# Side-chain choices in a minibinder against a cyanovirin-N domain

The target is a cyanovirin-N domain-containing protein from Cyanophyceae: MGSSYQYTCENISIHGDVISATCQRRDGSWNETSLSLRGIENIDGILEVTDPYARSSFQLSATNISIDGDVLSATCRRMDGLWNESSLVLNGIENIDGNLEYTGSP

The starting design is a 92-residue minibinder: PSPEMRAAMRDFYRGIRADERLAELLLELPDQPEALLEALAEAKRDEPESPFSQAVRYFEEHLRDPGSEEARQVRMFIDWAADQVRLVRAAQ

Predicted starting complex, target first:
Amino acid sequence: MGSSYQYTCENISIHGDVISATCQRRDGSWNETSLSLRGIENIDGILEVTDPYARSSFQLSATNISIDGDVLSATCRRMDGLWNESSLVLNGIENIDGNLEYTGSP
Amino acid sequence: PSPEMRAAMRDFYRGIRADERLAELLLELPDQPEALLEALAEAKRDEPESPFSQAVRYFEEHLRDPGSEEARQVRMFIDWAADQVRLVRAAQ
Repeated sequence: MGSSYQYTCENISIHGDVISATCQRRDGSWNETSLSLRGIENIDGILEVTDPYARSSFQLSATNISIDGDVLSATCRRMDGLWNESSLVLNGIENIDGNLEYTGSP
Repeated sequence: PSPEMRAAMRDFYRGIRADERLAELLLELPDQPEALLEALAEAKRDEPESPFSQAVRYFEEHLRDPGSEEARQVRMFIDWAADQVRLVRAAQ
């Protein structure tokens, strides 16, 4: 599965659980837009989607959070106090006329 | 942790995040895992086949063998989950 916004958006970045990008509208103009990621939790050092309708909390116990296309990566704290590099493919994020939106199954 | 243990961890934490009553029990009893799990099972006795209740039973079963690696993982995860709940509440 995955997302498709990355093919029509530029300057994709992430701070905490919020992705930001410059996305192309249907008329060819560009729009600055952002989207809070939904349902992503850190479960013992692994990024997982638990409740796709809830606010994410992985960012509260992770560092080095990055985004590459539709792949979220972070250094997540484990329950033993060590850290794990984890990645997760983001599903259902699309560019709708210059706006990042969840479509389909979050 | 095994895929089965990971699924239980996910189901347990999802339940905690969805129900403030369960979150309160977790914060009250994190150092008493058997008492905590008993209280959580009782709080959700009307939904015994929910993923949360199944995760509670899975954790209870492993704690019966307290020297096992699985029991250690359950104890560590309960402590971790309590810390995560505290972080979420502090961020609100």

The site centres on the target stretch from E41 to D51, where acidic residues (E41, D44, E48, D51) lie among hydrophobic and polar ones such as I43, I46 and T50. It extends through A54 to S57, the helical residues L60 and S61, and the segment from R77 to D80, which includes M79. The binder presents helices 1 and 5 to this surface.

Each variant is compared with the parent sequence, meaning the best design so far. All structures and changes in binding described here come from computation, not experiment.

## 1. M9->L

Binder M9, in helix 1, rests against target M79. Leucine here is expected to reduce affinity, so methionine stays. The leucine contacts target I43 instead, suggesting that a shorter, branched side chain cannot fill the same space despite being similarly hydrophobic.

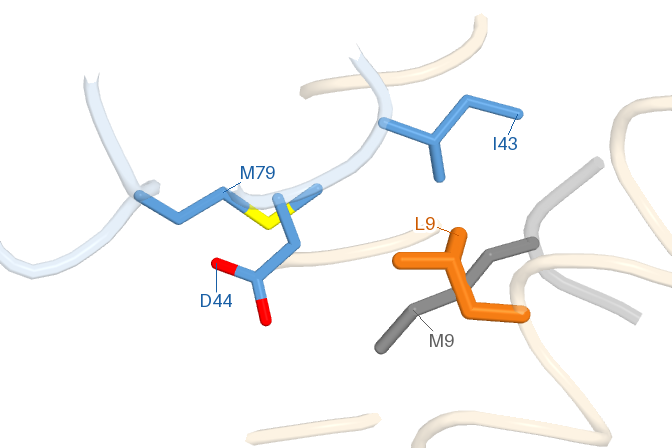
Binder M9->L beside target I43, D44 and M79, with the old side chain gray, the new one orange and target residues blue. Throughout, dashed lines are the polar contacts of just the one model drawn; the description keeps to bonds found in a majority of the models.

## 2. L87->E

In helix 5, binder L87 lies against target L60. The glutamate variant ranks lower and is dropped. Its side chain only grazes target L60, probably because a carboxylate is a poor partner for a hydrocarbon surface. The hydrogen bond from binder Q84 to target S61 also disappears.

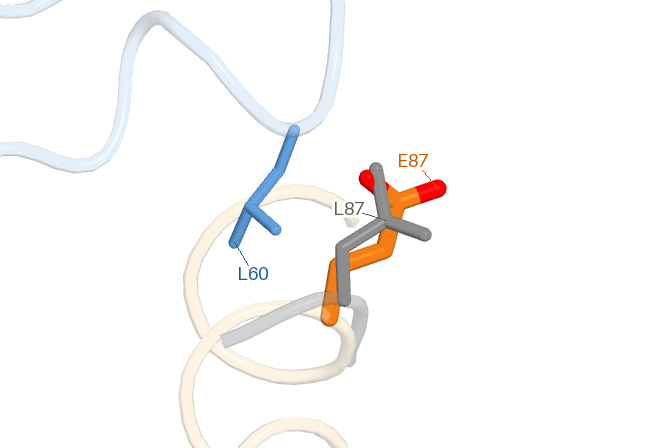
Binder L87->E next to target L60.

## 3. Q84->T

This substitution puts threonine at binder Q84, the helix 5 residue hydrogen-bonded to target S61. The calculation disfavors it, and glutamine is retained. Threonine loses the bond and makes only marginal contact with target S57. Although polar, it is probably too short to span the gap.

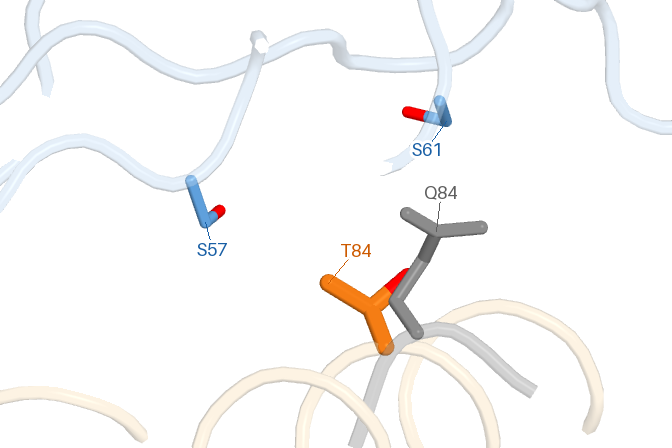
Binder Q84->T with target S57 and S61.

## 4. R10->D

Binder R10, in helix 1, forms a salt bridge with target E48. Aspartate is expected to hurt greatly and is rejected. The binder can no longer be placed reliably, so its new contacts are unknown. A likely cause is charge reversal, which turns attraction to target E48 into repulsion.

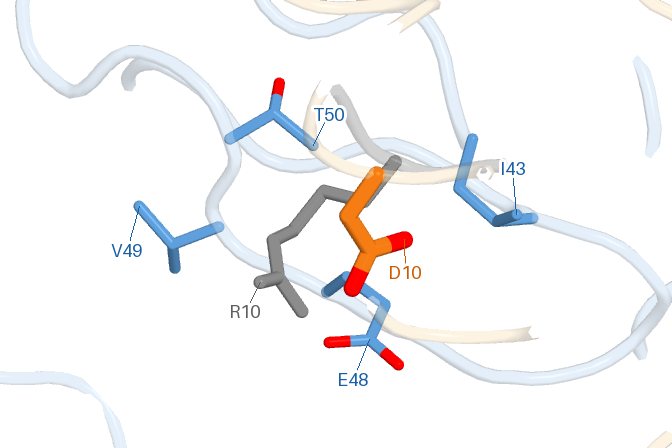
Binder R10->D with target I43, E48, V49 and T50.

## 5. Y13->S

The tyrosine at binder position 13, in helix 1, sits against target E41 and I43. Serine is expected to enhance affinity, and this variant becomes the parent sequence.

Serine scarcely reaches either target residue. Elsewhere, binder W80 gains contact with target D44, while binder F77 loses its contact with target M79 and binder Q84 its bond to target S61. The contacts do not clearly explain the gain; perhaps removing a bulky ring lets the helices settle more comfortably.

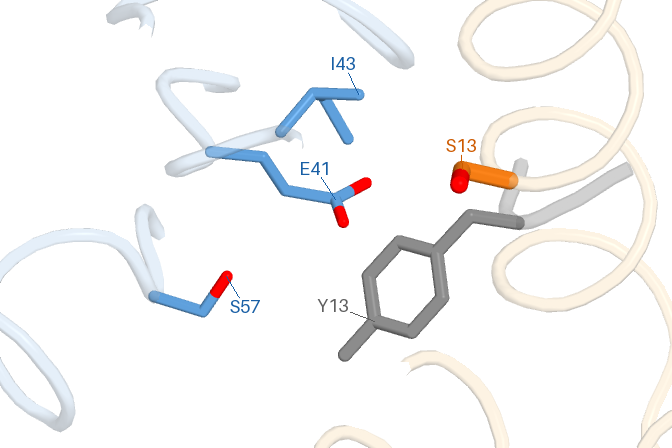
Binder Y13->S near target E41, I43 and S57.

## 6. Q73->E

Binder Q73, in helix 5, now only brushes target M79. With glutamate the ranking is essentially unchanged, and the parent sequence stands. The new side chain is equally peripheral, which may be why its charge matters little.

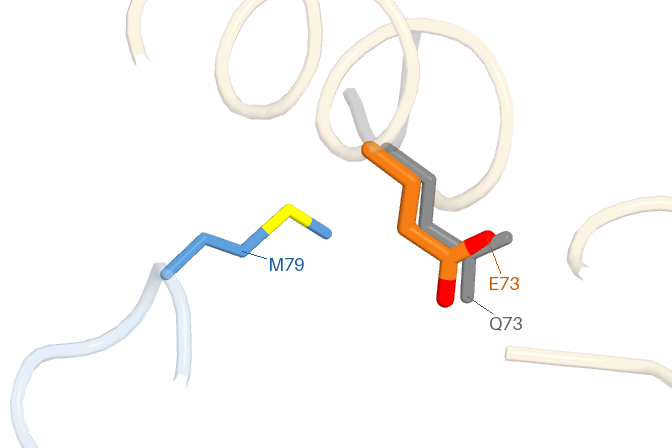
Binder Q73->E beside target M79.

## 7. S13->N

Asparagine replaces binder S13, which lightly touches target E41 and I43. The variant ranks lower, so serine remains.

Asparagine does form a hydrogen bond to target E41. Binder R6 also bonds to the backbone of target I43 and contacts I46, and binder M9 meets target I43, but binder W80 loses target D44. Together with the tyrosine result, this suggests that small size matters more here than an added polar interaction.

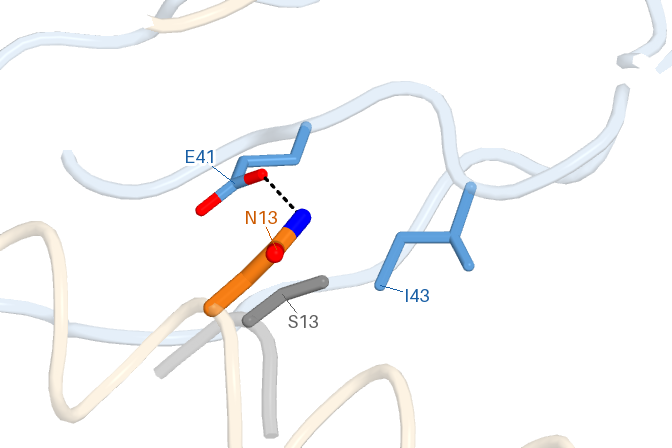
Binder S13->N with target E41 and I43.

## 8. Q84->R

In the current parent sequence, binder Q84 makes only glancing contact with target N42 and S61. Arginine is expected to reduce affinity and is not kept. It merely skims target S61, while binder F77 regains target M79 and binder W80 loses target D44. A long cationic side chain may be poorly suited to the neighborhood of target R77, though the contacts do not establish this.

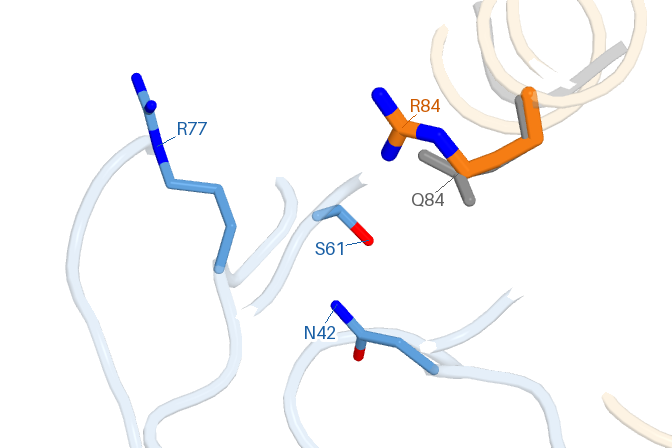
Binder Q84->R among target N42, S61 and R77.

## 9. M76->F

Binder M76, in helix 5, nestles against target M79 and D80. Phenylalanine is strongly disfavored by the calculation and is discarded. No dependable model of the complex emerges. Plausibly, a rigid ring cannot follow this target loop as flexible methionine does.

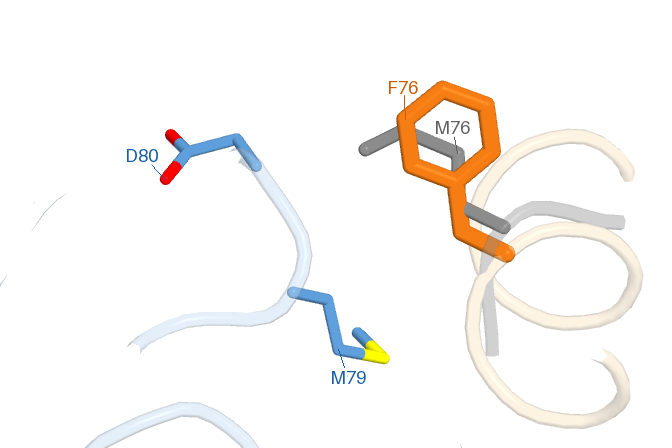
Binder M76->F beside target M79 and D80.

## 10. R14->F

Binder R14, in helix 1, contacts target T50 and hydrogen-bonds to its backbone. Phenylalanine is expected to help and joins serine 13 in the parent sequence.

The ring lies against target T50 and D51. Binder R10 gains a hydrogen bond to the backbone of target V49, and binder Q84 recovers its bond to target S61, although binder R17 loses its salt bridge with target E41. A flat ring may cover this loop well enough to outweigh the lost polar interactions.

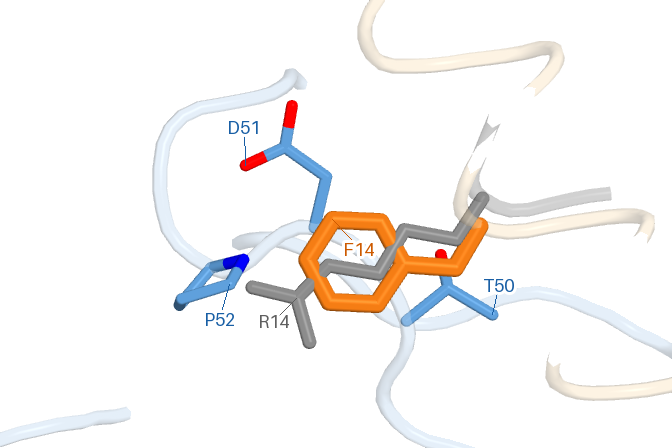
Binder R14->F with target T50, D51 and P52.

## 11. F14->I

Isoleucine replaces the binder ring that covers target T50 and D51. This variant ranks lower, and phenylalanine stays.

Isoleucine reaches target T50 but not D51. Binder R6 and R10 make new contacts with target I43, and the salt bridge from binder R17 to target E41 returns, without making up the difference. The breadth of the ring, beyond simple hydrophobicity, seems to matter.

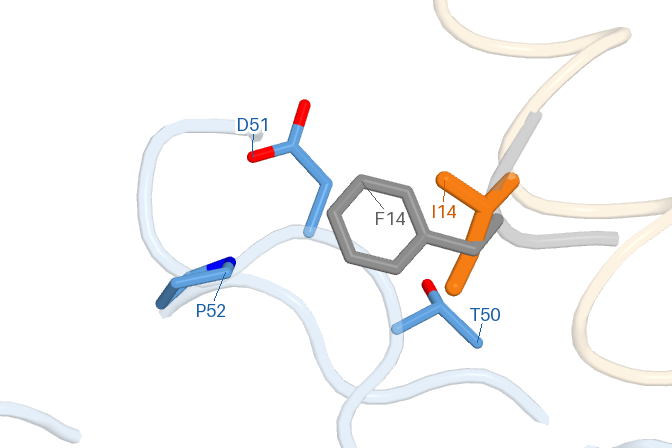
Binder F14->I near target T50, D51 and P52.

## 12. V88->Q

Binder V88, in helix 5, is just within reach of target S57 and L60. Glutamine is expected to leave affinity about the same, so valine is retained. The longer side chain makes fuller contact with both target residues, but the cost of partly shielding its amide from water may cancel the benefit.

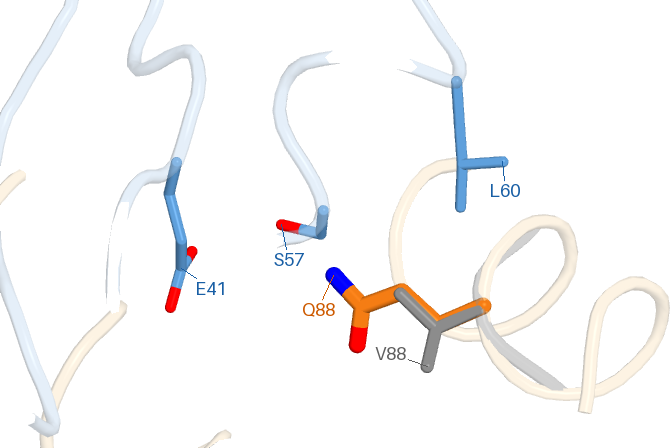
Binder V88->Q with target E41, S57 and L60.

## 13. R6->M

Binder R6, in helix 1, now forms a salt bridge with target D44 and a hydrogen bond to its backbone. Methionine is expected to reduce affinity sharply and is rejected.

It settles against target I43 and I46, and binder M9 also meets I43. Meanwhile, binder W80 loses target D44 and binder Q84 its bond to target S61. Hydrophobic contact apparently cannot replace the charged, hydrogen-bonding group of arginine at this acidic loop.

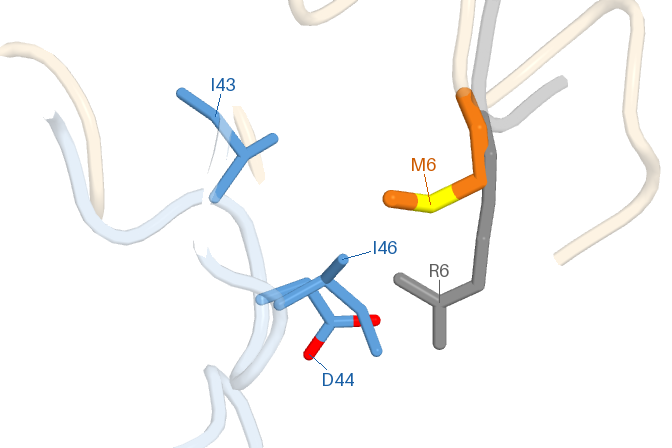
Binder R6->M among target I43, D44 and I46.

## 14. R10->L

Besides its salt bridge, binder R10 lies along target E48 and T50 and bonds to the backbone of target V49. Leucine is disfavored by the calculation, leaving the parent sequence unchanged.

Leucine still touches target E48 but cannot make either polar interaction, the likely source of the penalty. Binder R6 also moves its backbone hydrogen bond from target D44 to I43 and contacts target I46.

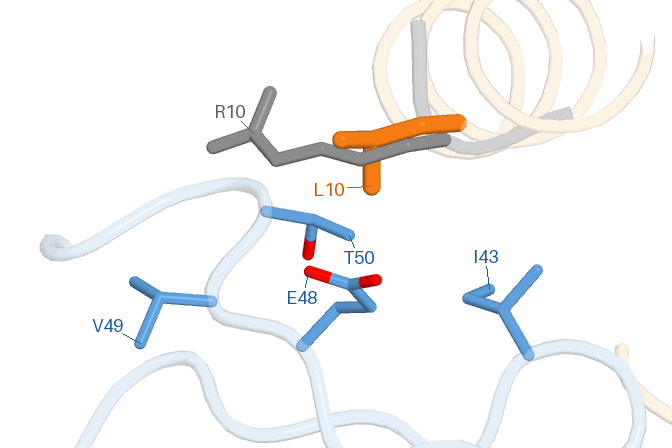
Binder R10->L near target I43, E48, V49 and T50.

## 15. P1->M

Binder P1, in the N-terminal loop, has only faint contact with target D44 and M79. Methionine ranks lower and is not adopted.

Its own contacts are just as faint and do not explain the result. Binder R6 loses its backbone bond to target D44, binder W80 leaves D44, and binder Q84 loses its bond to target S61. Binder R6 gains target I46, and binder R17 pairs with target E41, so the effect may be an indirect shift in seating.

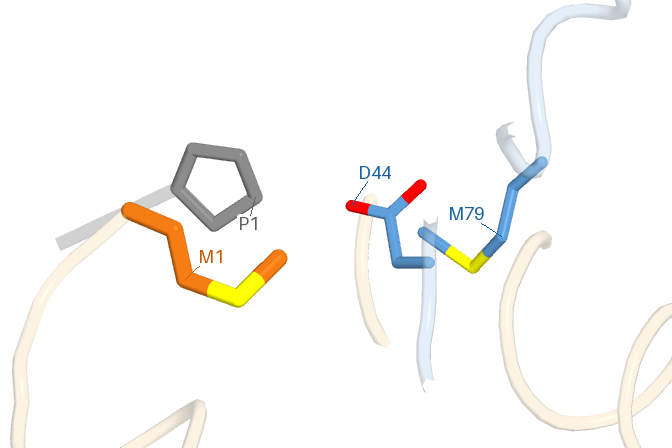
Binder P1->M with target D44 and M79.

## 16. M76->K

Lysine takes the place of binder M76, against target M79 and D80. The substitution is expected to hurt, and methionine remains. Lysine contacts the same residues without forming a salt bridge to target D80, while binder R6 and Q84 lose their hydrogen bonds to target D44 and S61, respectively. A charge beside hydrophobic target M79 may be costly.

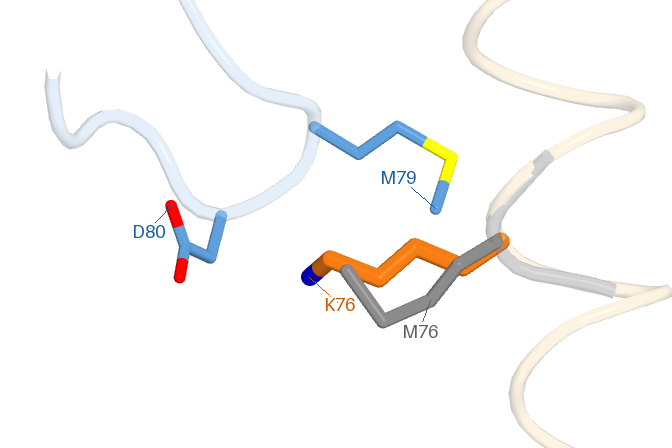
Binder M76->K next to target M79 and D80.

## 17. F77->I

In this parent sequence, binder F77 in helix 5 leans on target M79. The isoleucine variant ranks far lower and is discarded.

Contact with target M79 survives, but the surroundings rearrange. Binder R6 trades its backbone bond to target D44 for one to I43 and pairs with target E48, while binder M9 meets I43. Binder W80 loses target D44, and binder Q84 its bond to target S61. The ring may brace the helices in a way that a smaller, β-branched residue cannot.

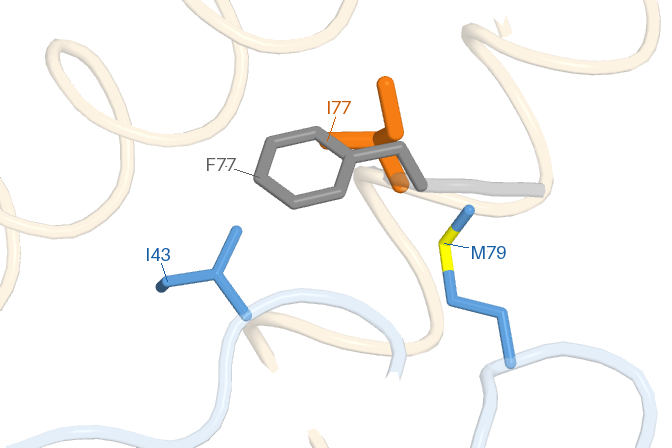
Binder F77->I with target I43 and M79.

## 18. W80->K

Binder W80, in helix 5, spreads across target N42, D44, R78 and M79. A large drop in affinity is expected with lysine, so tryptophan is kept. The modelled complex is too uncertain to assign contacts. The broad indole probably bridges separate target segments, whereas lysine is narrow and brings positive charge near target R77 and R78.

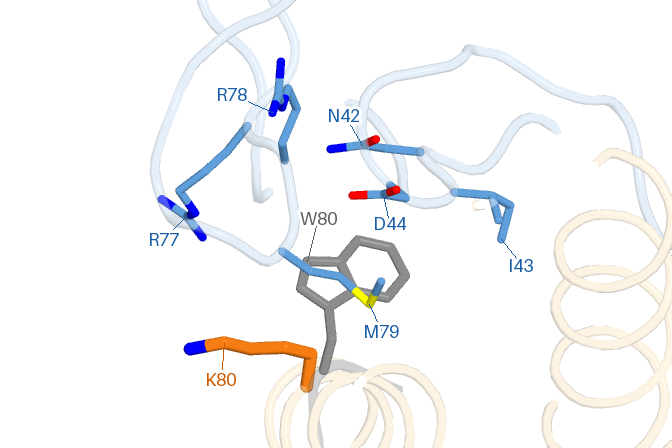
Binder W80->K among target N42, I43, D44, R77, R78 and M79.

## 19. R10->H

Histidine replaces binder R10, which pairs with target E48, contacts T50 and bonds to the backbone of V49. The calculation favors this substitution, and it is carried forward.

Histidine hydrogen-bonds to target E48 and rests against E48 and T50, while binder S13 closes onto target I43. Considering aspartate and leucine as well, this position seems to need a hydrogen-bond donor for target E48, though not necessarily a salt bridge. A compact donor may let helix 1 sit closer.

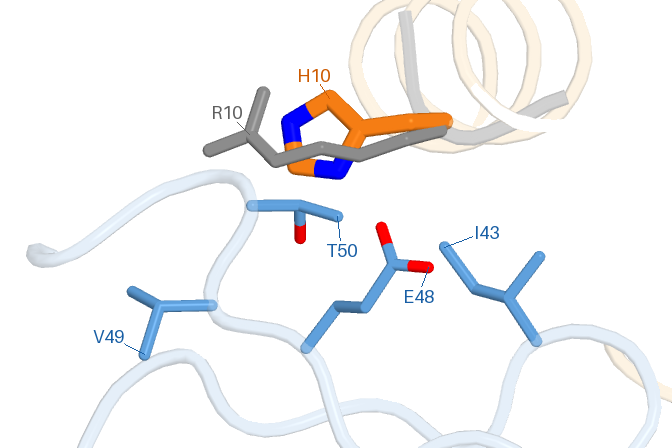
Binder R10->H with target I43, E48, V49 and T50.

## What this target wants from a binder

The best design combines Y13->S, R14->F and R10->H, and ranks far above the start in the calculation: PSPEMRAAMHDFSFGIRADERLAELLLELPDQPEALLEALAEAKRDEPESPFSQAVRYFEEHLRDPGSEEARQVRMFIDWAADQVRLVRAAQ

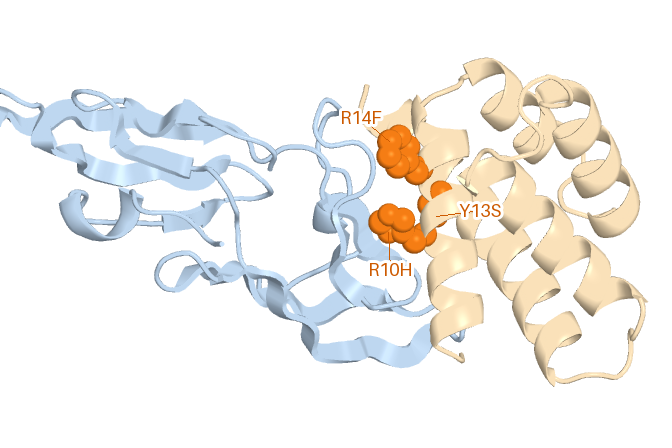
The final complex, with the target pale blue, the binder pale orange and the substituted binder side chains H10, S13 and F14 as orange spheres.

Along binder helix 1, the predictions favor arginine at position 6 for target D44, methionine at 9 for target M79, and a compact hydrogen-bond donor at 10 for target E48. They prefer a small residue at 13, facing target I43, and an aromatic ring at 14, over target T50 and D51.

Along helix 5, they favor a hydrophobic cluster around target M79, made of flexible methionine at 76, phenylalanine at 77 and broad tryptophan at 80. Glutamine at 84 suits target S61, and leucine at 87 suits target L60. Binder positions 73 and 88 tolerate the substitutions tried, while proline is preferred to methionine at position 1.

The largest predicted penalties come from an acid at binder position 10, a phenyl ring at 76, or the tested replacements of binder R6, F77 and W80. Charged residues facing target L60 or packed closely against target M79 are also disfavored. An added hydrogen bond or contact does not by itself raise predicted affinity, so each side chain is best judged together with the changes it brings across the interface.